Designing a minibinder against a DUF6984 domain-containing protein

Target, a DUF6984 domain-containing protein from Betaproteobacteria: MRTLLDDEIPLLRRLLVLGGRQERTDHLLIEPLADGGMGSFRIGEFAAVRKLGYTAAEVHFSDADGILVTAVLNVDTQDQLFEVDVWKVDFSSLQRWPIEGAMASVPSSPLLLRTGSPPSEL

Starting binder, 71 residues: QELRRAYRQLEVLGLTAEERQALRKYNRVKFSGGNDEEARARLRRLDKFMSEEEIEELAERVKARVKELRQ

This is the structural model for those sequences.
């Protein structure tokens, strides 16, 4: 586990704001996930049994190669930050983390629930 | 601007919300070598909507389409 890199902070900070979360980023421990280099990471205790609860926020940005990237903040069933899930739509590695102002939020709506979270018991 | 051009990729792909979510979870399982149990659990829950084979075919079409659009 490690703390966030400076380049990773703008994305998580924006997601926290959009998701109505108050956690500070300067002490969070994370573990990068194996996703082909897209940059997804688990937040908090990695070895504990944790279940996805809900998606709190979603943003979109353009990678350095012009490919759309989507990122979501997921929260576990105990209301603790769970992960940032990064998907670059062509499945290639992320080349550039976004800066503040380079991200568009997805409007808060039932669409976020339908796109980000399947029914939890399925 | 950059983001508007990127959004055209998503628009042209024409993916439903379920298809986007399926692709997101499939990717995590594919690259983890099966070691991400939470991602596998999510993929199993999606099986009621799309089979794993259908998701793989979709992923390949998306990759091909994005490559085509970049040319």
């Amino acid at each position: 586990m490690r703390t966030l890199l400076d380049d990773e902070i703008p994305l998580l900070r924006r997601l926290l704001v959009l998701g109505g979360r108050q956690e500070r980023t300067d002490h969070l421990l994370i573990e990068p996930l194996a996703d082909g280099g897209m940059g997804s990471f688990r937040i908090g205790e990695f070895a504990a049994v944790r279940k996805l609860g809900y998606t709190a926020a979603e943003v979109h940005f353009s990678d350095a190669d012009g490919i759309l990237v989507t990122a979501v903040l997921n929260v576990d069933t105990q209301d603790q930050l769970f992960e940032v899930d990064v998907w670059k739509v062509d499945f290639s590695s992320l080349q550039r983390w976004p800066i503040e102002g380079a991200m568009a939020s997805v409007p808060s709506s039932p669409l976020l629930l339908r796109t980000g979270s399947p029914p939890s018991e399925l | 601007q950059e983001l508007r051009r990127a959004y055209r990729q998503l628009e042209v792909l024409g993916l439903t919300a379920e298809e986007r979510q399926a692709l997101r979870k499939y990717n995590r399982v594919k690259f983890s070598g099966g070691n991400d149990e939470e991602a596998r659990a999510r993929l199993r829950r999606l099986d009621k909507f799309m089979s794993e084979e259908e998701i793989e075919e979709l992923a390949e079409r998306v990759k091909a389409r994005v490559k085509e659009l970049r040319q």

The site spans several target strands and their loops, with nonpolar side chains such as L68, W87 and F91 and acidic ones such as D35, E83 and D85. All four binder helices touch it. Every structure and outcome here is a computed expectation, not a measurement, and real binding may differ. Each variant edits the binder and is compared with the reference, the best design so far.

1. Q: What does R20->K + R44->Y do? R20, in helix 2, rests against target W87, while R44, in helix 3, has no lasting target contact.
A: The modelled interface is about as good as before, and the starting design remains the reference. K20 still meets W87, Y44 finds no steady partner, and binder E38 comes near the like charge of target E83. Lysine, also long and positive, seems an adequate substitute at position 20.

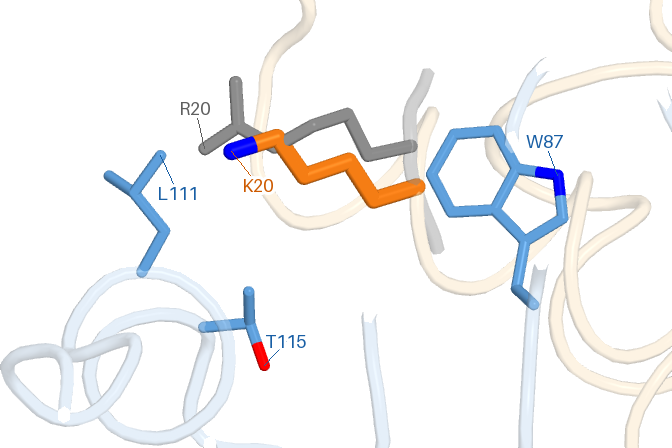
R20->K with target W87, L111 and T115, showing the old side chain in gray, the new one in orange and target residues in blue. Throughout, dashed lines are the polar contacts of just the one model drawn; the text goes by what most predictions agree on, which may be fewer bonds.

2. Q: How does R20->V + R24->N fare? Both helix 2 arginines touch target W87. R24 also lies against target V72, hydrogen-bonds to T70 and the D85 backbone, and forms a salt bridge with D85.
A: The pair is predicted to weaken binding and is dropped. The binder cannot be placed reliably, so its new contacts are unknown. Short, neutral side chains probably lack the reach and charge needed here, though neither edit is tested alone.

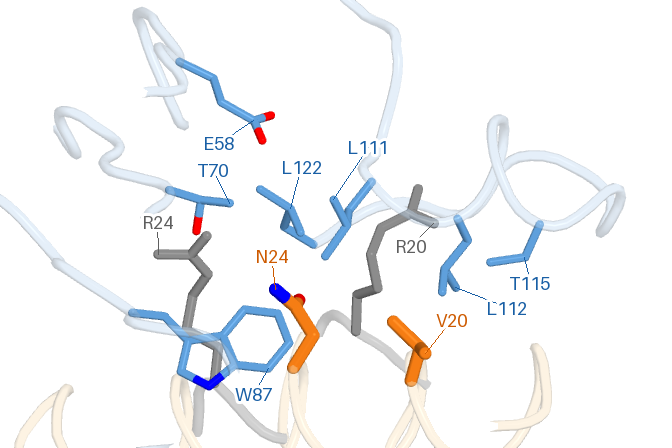
R20->V + R24->N with target E58, T70 and W87.

3. Q: What follows from L15->Y + K63->G? Loop residue L15 grazes target W87, and K63, in helix 4, lies against target F91.
A: The modelled interface deteriorates sharply, and the reference stays. No dependable binding position emerges. Glycine removes the side chain that meets F91 and may loosen the helix, while tyrosine may crowd the loop. Either could be responsible.

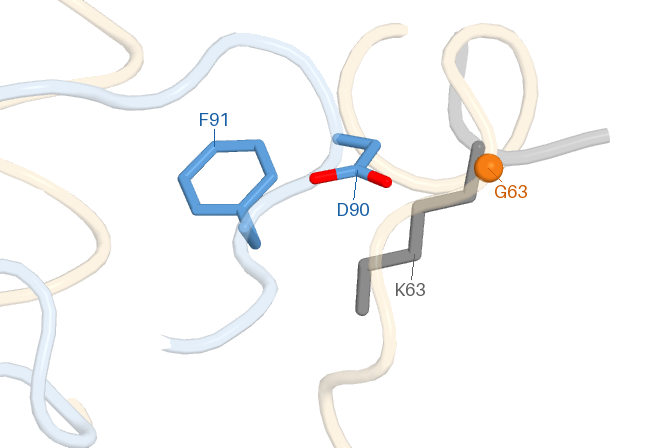
K63->G with target D90 and F91.

4. Q: What happens with L3->I? In helix 1, L3 contacts target F61 and A104.
A: Predicted binding is essentially unchanged, and the edit is not kept. I3 touches target H60 and F61, while binder R42 loses its salt bridge to target E83. Rebranching a nonpolar side chain of the same size appears to trade contacts without a net gain.

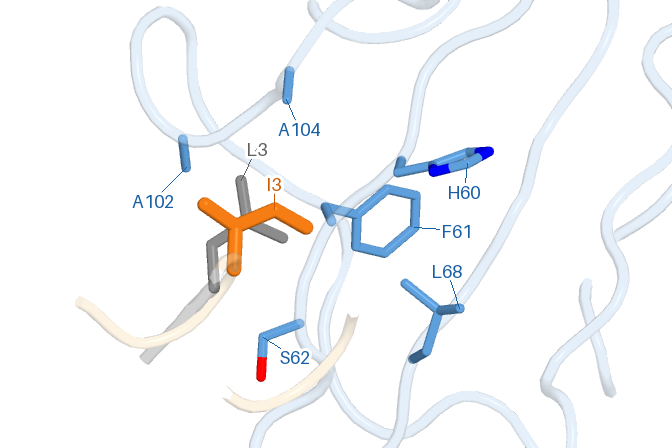
L3->I with target H60, F61 and A104.

5. Q: What about L3->A, which shortens that same leucine beside target F61 and A104?
A: The modelled interface improves, making this variant the reference. A3 has no stable contact, but the binder shifts, bringing its Q9, L10 and L13 against target L68, V89's neighborhood and V106: Q9 meets L68, L10 meets V106 and L13 meets V89. Some contacts go, including the hydrogen bond from binder Y7 to target H60. Since isoleucine makes little difference, reduced bulk probably lets the helix settle differently.

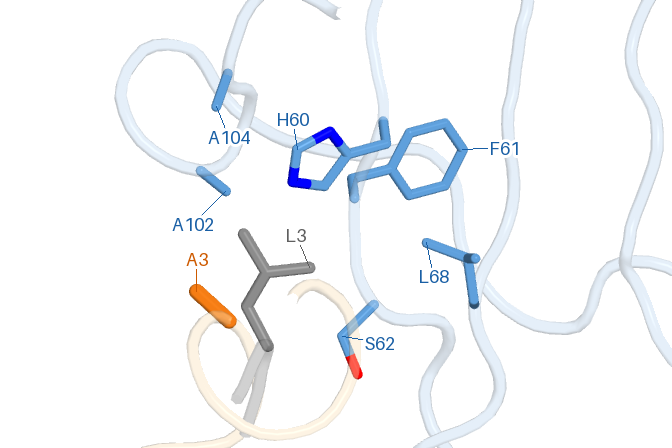
L3->A with target H60, F61 and A104.

6. Q: How does V12->E + V62->F compare? V12, in helix 1, has no regular partner, while V62, in helix 4, sits against target W87 and V89.
A: This variant is predicted to weaken binding greatly and is set aside. Its placement on the target is uncertain. Phenylalanine may be too large for the space valine fills, although the new charge at position 12 could also contribute.

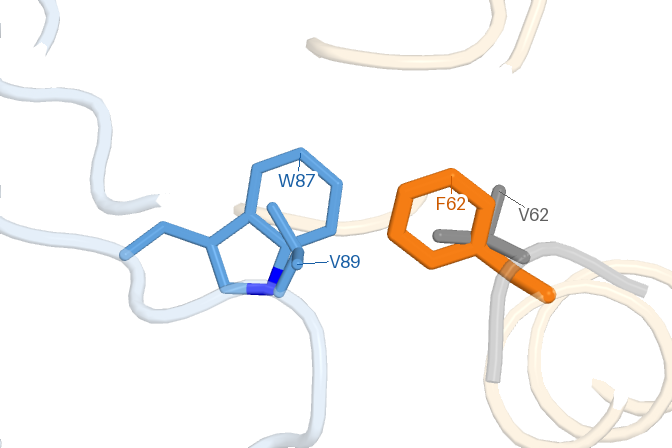
V62->F with target W87 and V89.

7. Q: What is the effect of F31->N + K67->R? F31, in helix 2, leans on target D35 and G36. K67, in helix 4, makes no persistent contact.
A: Together the edits are predicted to strengthen binding, and both enter the reference. N31 touches the same target residues, and R67 remains without a steady partner. A small polar amide may suit this acidic loop better than an aromatic ring, but the gain cannot be assigned to either edit.

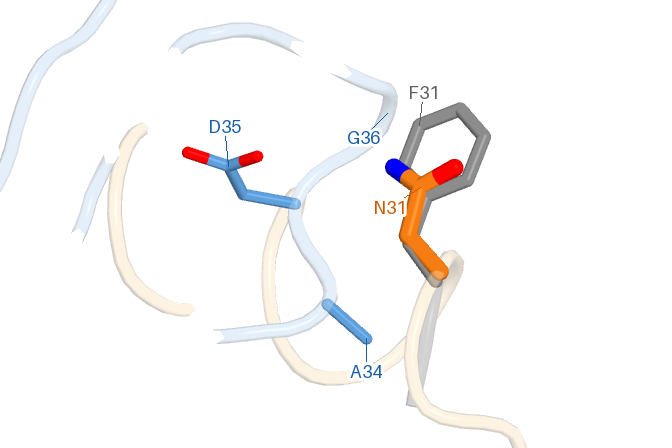
F31->N with target A34, D35 and G36.

8. Q: What does Y7->A change? In the reference, this helix 1 tyrosine lies against target H60.
A: The modelled interface improves, and the edit is carried forward. A7 only brushes H60, so new contacts do not explain the result. Alanine favors helices, and the tyrosine, already without its hydrogen bond, may offer little in return for its bulk.

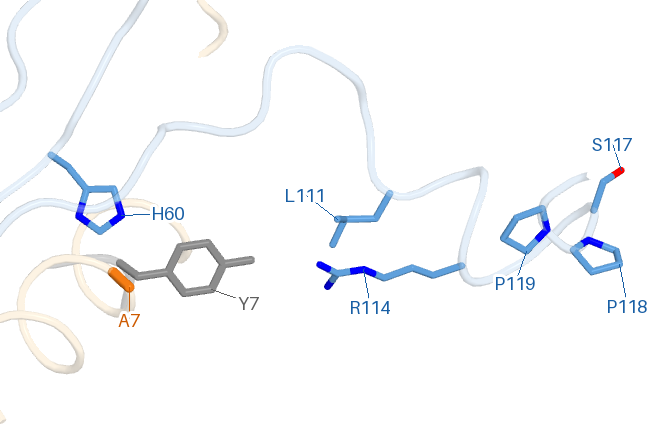
Y7->A with target H60, L111 and R114.

9. Q: How does the design respond to L10->A + R70->A? L10, in helix 1, touches target H60, L68 and V106, and R70, in helix 4, touches target I67.
A: The pair is predicted to strengthen binding and joins the reference. A10 retains only H60, and A70 has no lasting contact. Binder E2 now meets target A102, and binder A3 meets target M103 and A104, while other contacts lapse, including binder R20 with target W87. Less bulk may let the start of helix 1 approach the target, though the edits' effects are not separated.

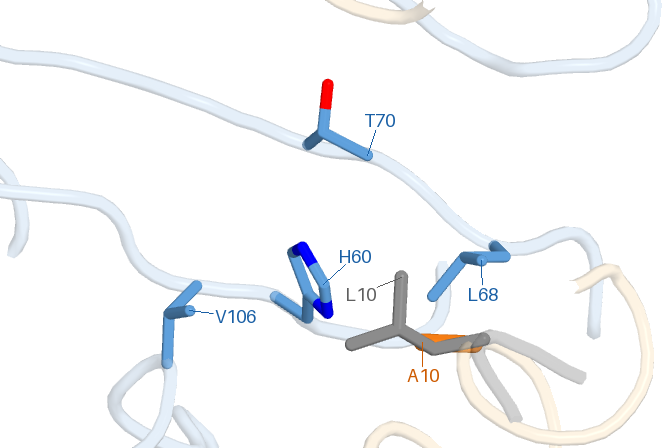
L10->A with target H60, L68, T70 and V106.

10. Q: What comes of E38->D? E38, in helix 3, rests on target F82, close to the like charge of target E83.
A: The modelled interface deteriorates, so glutamate stays. D38 keeps both neighbors and adds a hydrogen bond to the backbone of target L52. These contacts do not account for the decline, but aspartate's lower helix propensity might.

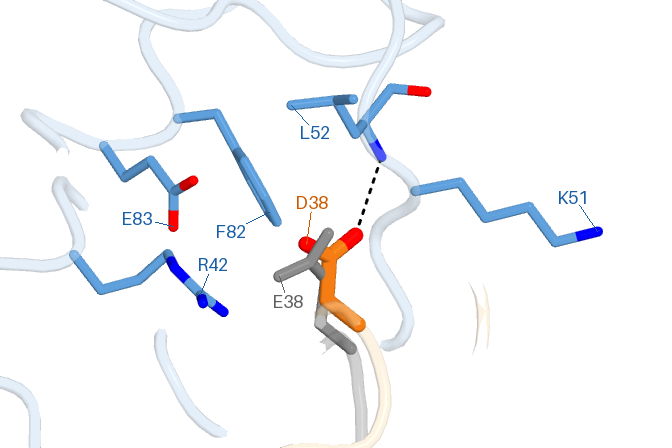
E38->D with target L52, F82 and E83.

11. Q: What does the same swap do at E2->D? E2, in helix 1, forms a salt bridge with target R96 and touches target A102.
A: Predicted binding holds about level, leaving the reference as it is. D2 preserves both interactions, and binder A3 also reaches A102. Near the chain's end, either length of acidic side chain seems to fit.

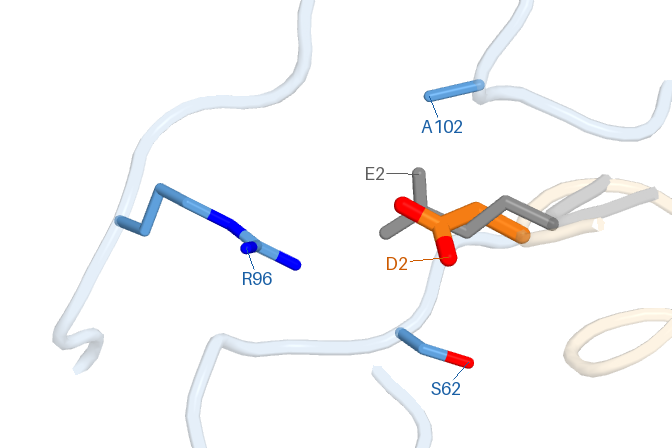
E2->D with target S62, R96 and A102.

12. Q: How does S32->G turn out? S32, in helix 2, makes only glancing contact with target A34.
A: Glycine is predicted to weaken binding and is not adopted. G32 skims target A34 and D35, while binder E38 gains a hydrogen bond to the target L52 backbone and moves away from target E83. Nothing there clearly explains the loss, though glycine may make the helix too flexible.

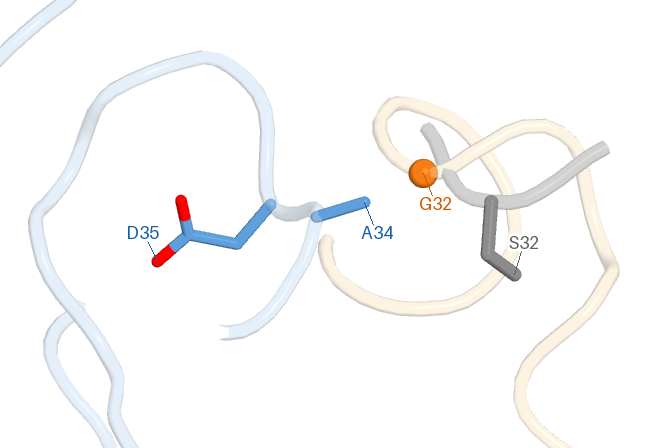
S32->G with target A34 and D35.

13. Q: What results from L23->M? This helix 2 leucine sits against target W87.
A: The modelled interface deteriorates, and leucine is retained. M23 still meets W87, so the contacts reveal no cause. Branched leucine may fit the ring more snugly than flexible methionine.

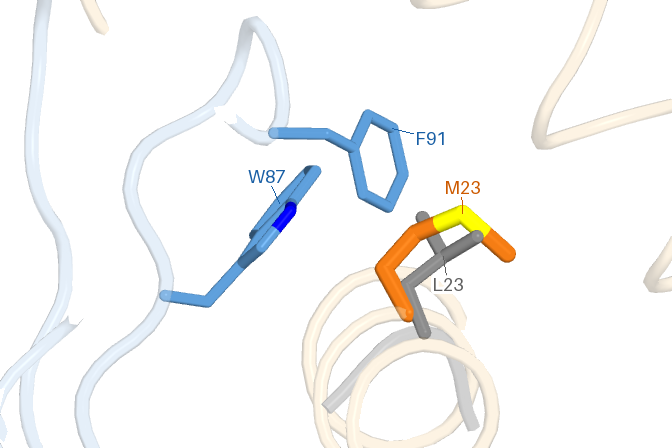
L23->M with target W87 and F91.

14. Q: What does R42->Y do? Binder R42, in helix 3, lies against target L52 and hydrogen-bonds to its backbone.
A: The edit is predicted to weaken binding substantially and is discarded. Y42 touches L52 without the hydrogen bond, and the binder shifts. Its R20 regains target W87, but its A3 and A10 lose target M103 and H60, respectively. Arginine's backbone bond may help position the whole binder.

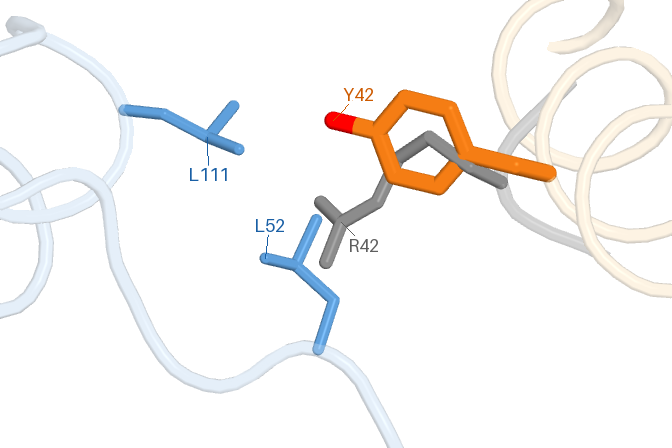
Binder R42->Y with target L52 and L111.

15. Q: What happens with Q1->S + F49->D? Neither Q1, at the binder's tip, nor F49, in helix 3, contacts the target consistently.
A: The modelled interface deteriorates markedly, and neither edit is kept. The new residues also lack steady partners, yet binder N27 loses target M38 and binder E38 loses target F82. An acid replacing phenylalanine could disturb the binder's own packing, although Q1->S cannot be excluded as a cause.

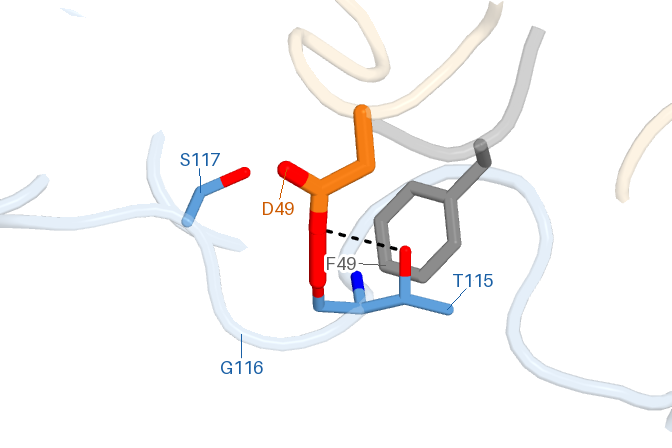
F49->D with target T115, G116 and S117, the old binder overlaid on the new pose.

16. Q: How does R20->Q compare? In the current reference, this helix 2 arginine forms a salt bridge with target E58.
A: Binding is predicted to weaken greatly, so arginine stays. Q20 lies against target W87 instead. Other contacts rearrange, with binder Q9 trading its hydrogen bond to target S62 for one to the target L68 backbone, and binder N27 losing target M38. Positive charge probably matters at position 20, consistent with the earlier lysine and valine variants.

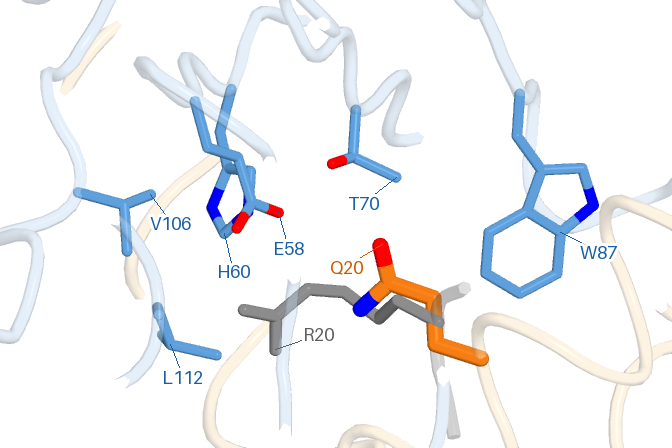
R20->Q with target E58, H60, T70 and W87.

17. Q: What is the effect of R42->E? It replaces the helix 3 arginine that touches target L52 and hydrogen-bonds to its backbone.
A: The modelled interface deteriorates severely, and the reference stands. The variant has no reliable placement. Glutamate cannot donate arginine's hydrogen bond, which tyrosine also fails to preserve, and the target's nearby acids may repel it.

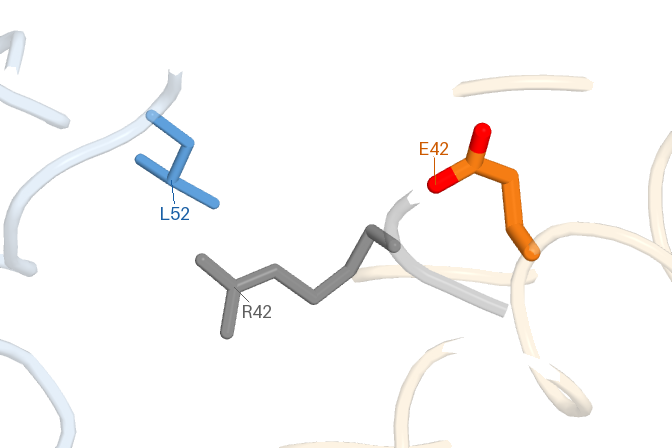
Binder R42->E with target L52, the variant overlaid on the earlier design's pose.

The best design overall comes from variant 9 and carries L3->A + Y7->A + L10->A + F31->N + K67->R + R70->A. Its interface is confidently modelled, and its predicted binding is far stronger than that of the starting design.

Final binder: QEARRAARQAEVLGLTAEERQALRKYNRVKNSGGNDEEARARLRRLDKFMSEEEIEELAERVKARVRELAQ

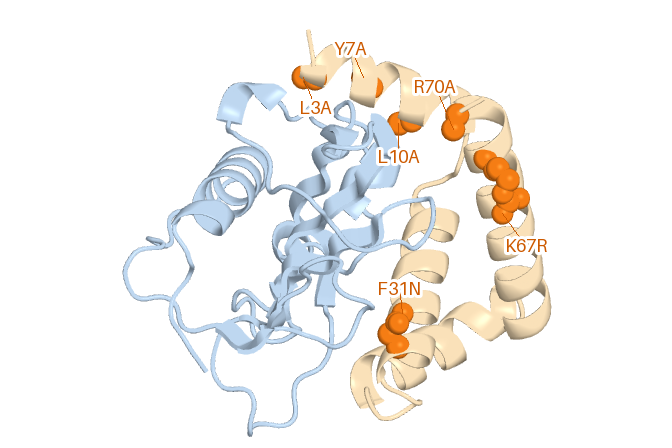
The whole final complex, with the target pale blue, the binder pale orange and side chains that differ from the start as orange spheres.

Along binder helix 1, the predictions favor small side chains. Alanines at positions 3, 6, 7 and 10 face target H60, F61, M103 and A104, though only the edits at 3 and 7 are tested alone. Beside them, either acid at position 2 pairs with target R96, and binder Q9 hydrogen-bonds to target S62 and the G66 backbone.

On helices 2 and 3, they favor long, positive side chains. Binder R20 and R24 pair with target E58, binder K25 and R28 pair with target E83 and D85, and binder R42 holds the target L52 backbone. The binder's amides N27 and N31 meet the target's D35 loop. Around target W87, V89 and F91, the preferred design has closely fitting aliphatic groups: leucine at 23, valine at 62 and 66, and the long stem of K63.

The predictions argue against losing positive charge at binder positions 20 and 42, and against methionine at 23, glycine at 32 or aspartate at 38. Paired edits also suggest caution about shortening R24, enlarging V62, placing glycine at 63 or putting an acid at 49, even though that position has no steady contact with the target.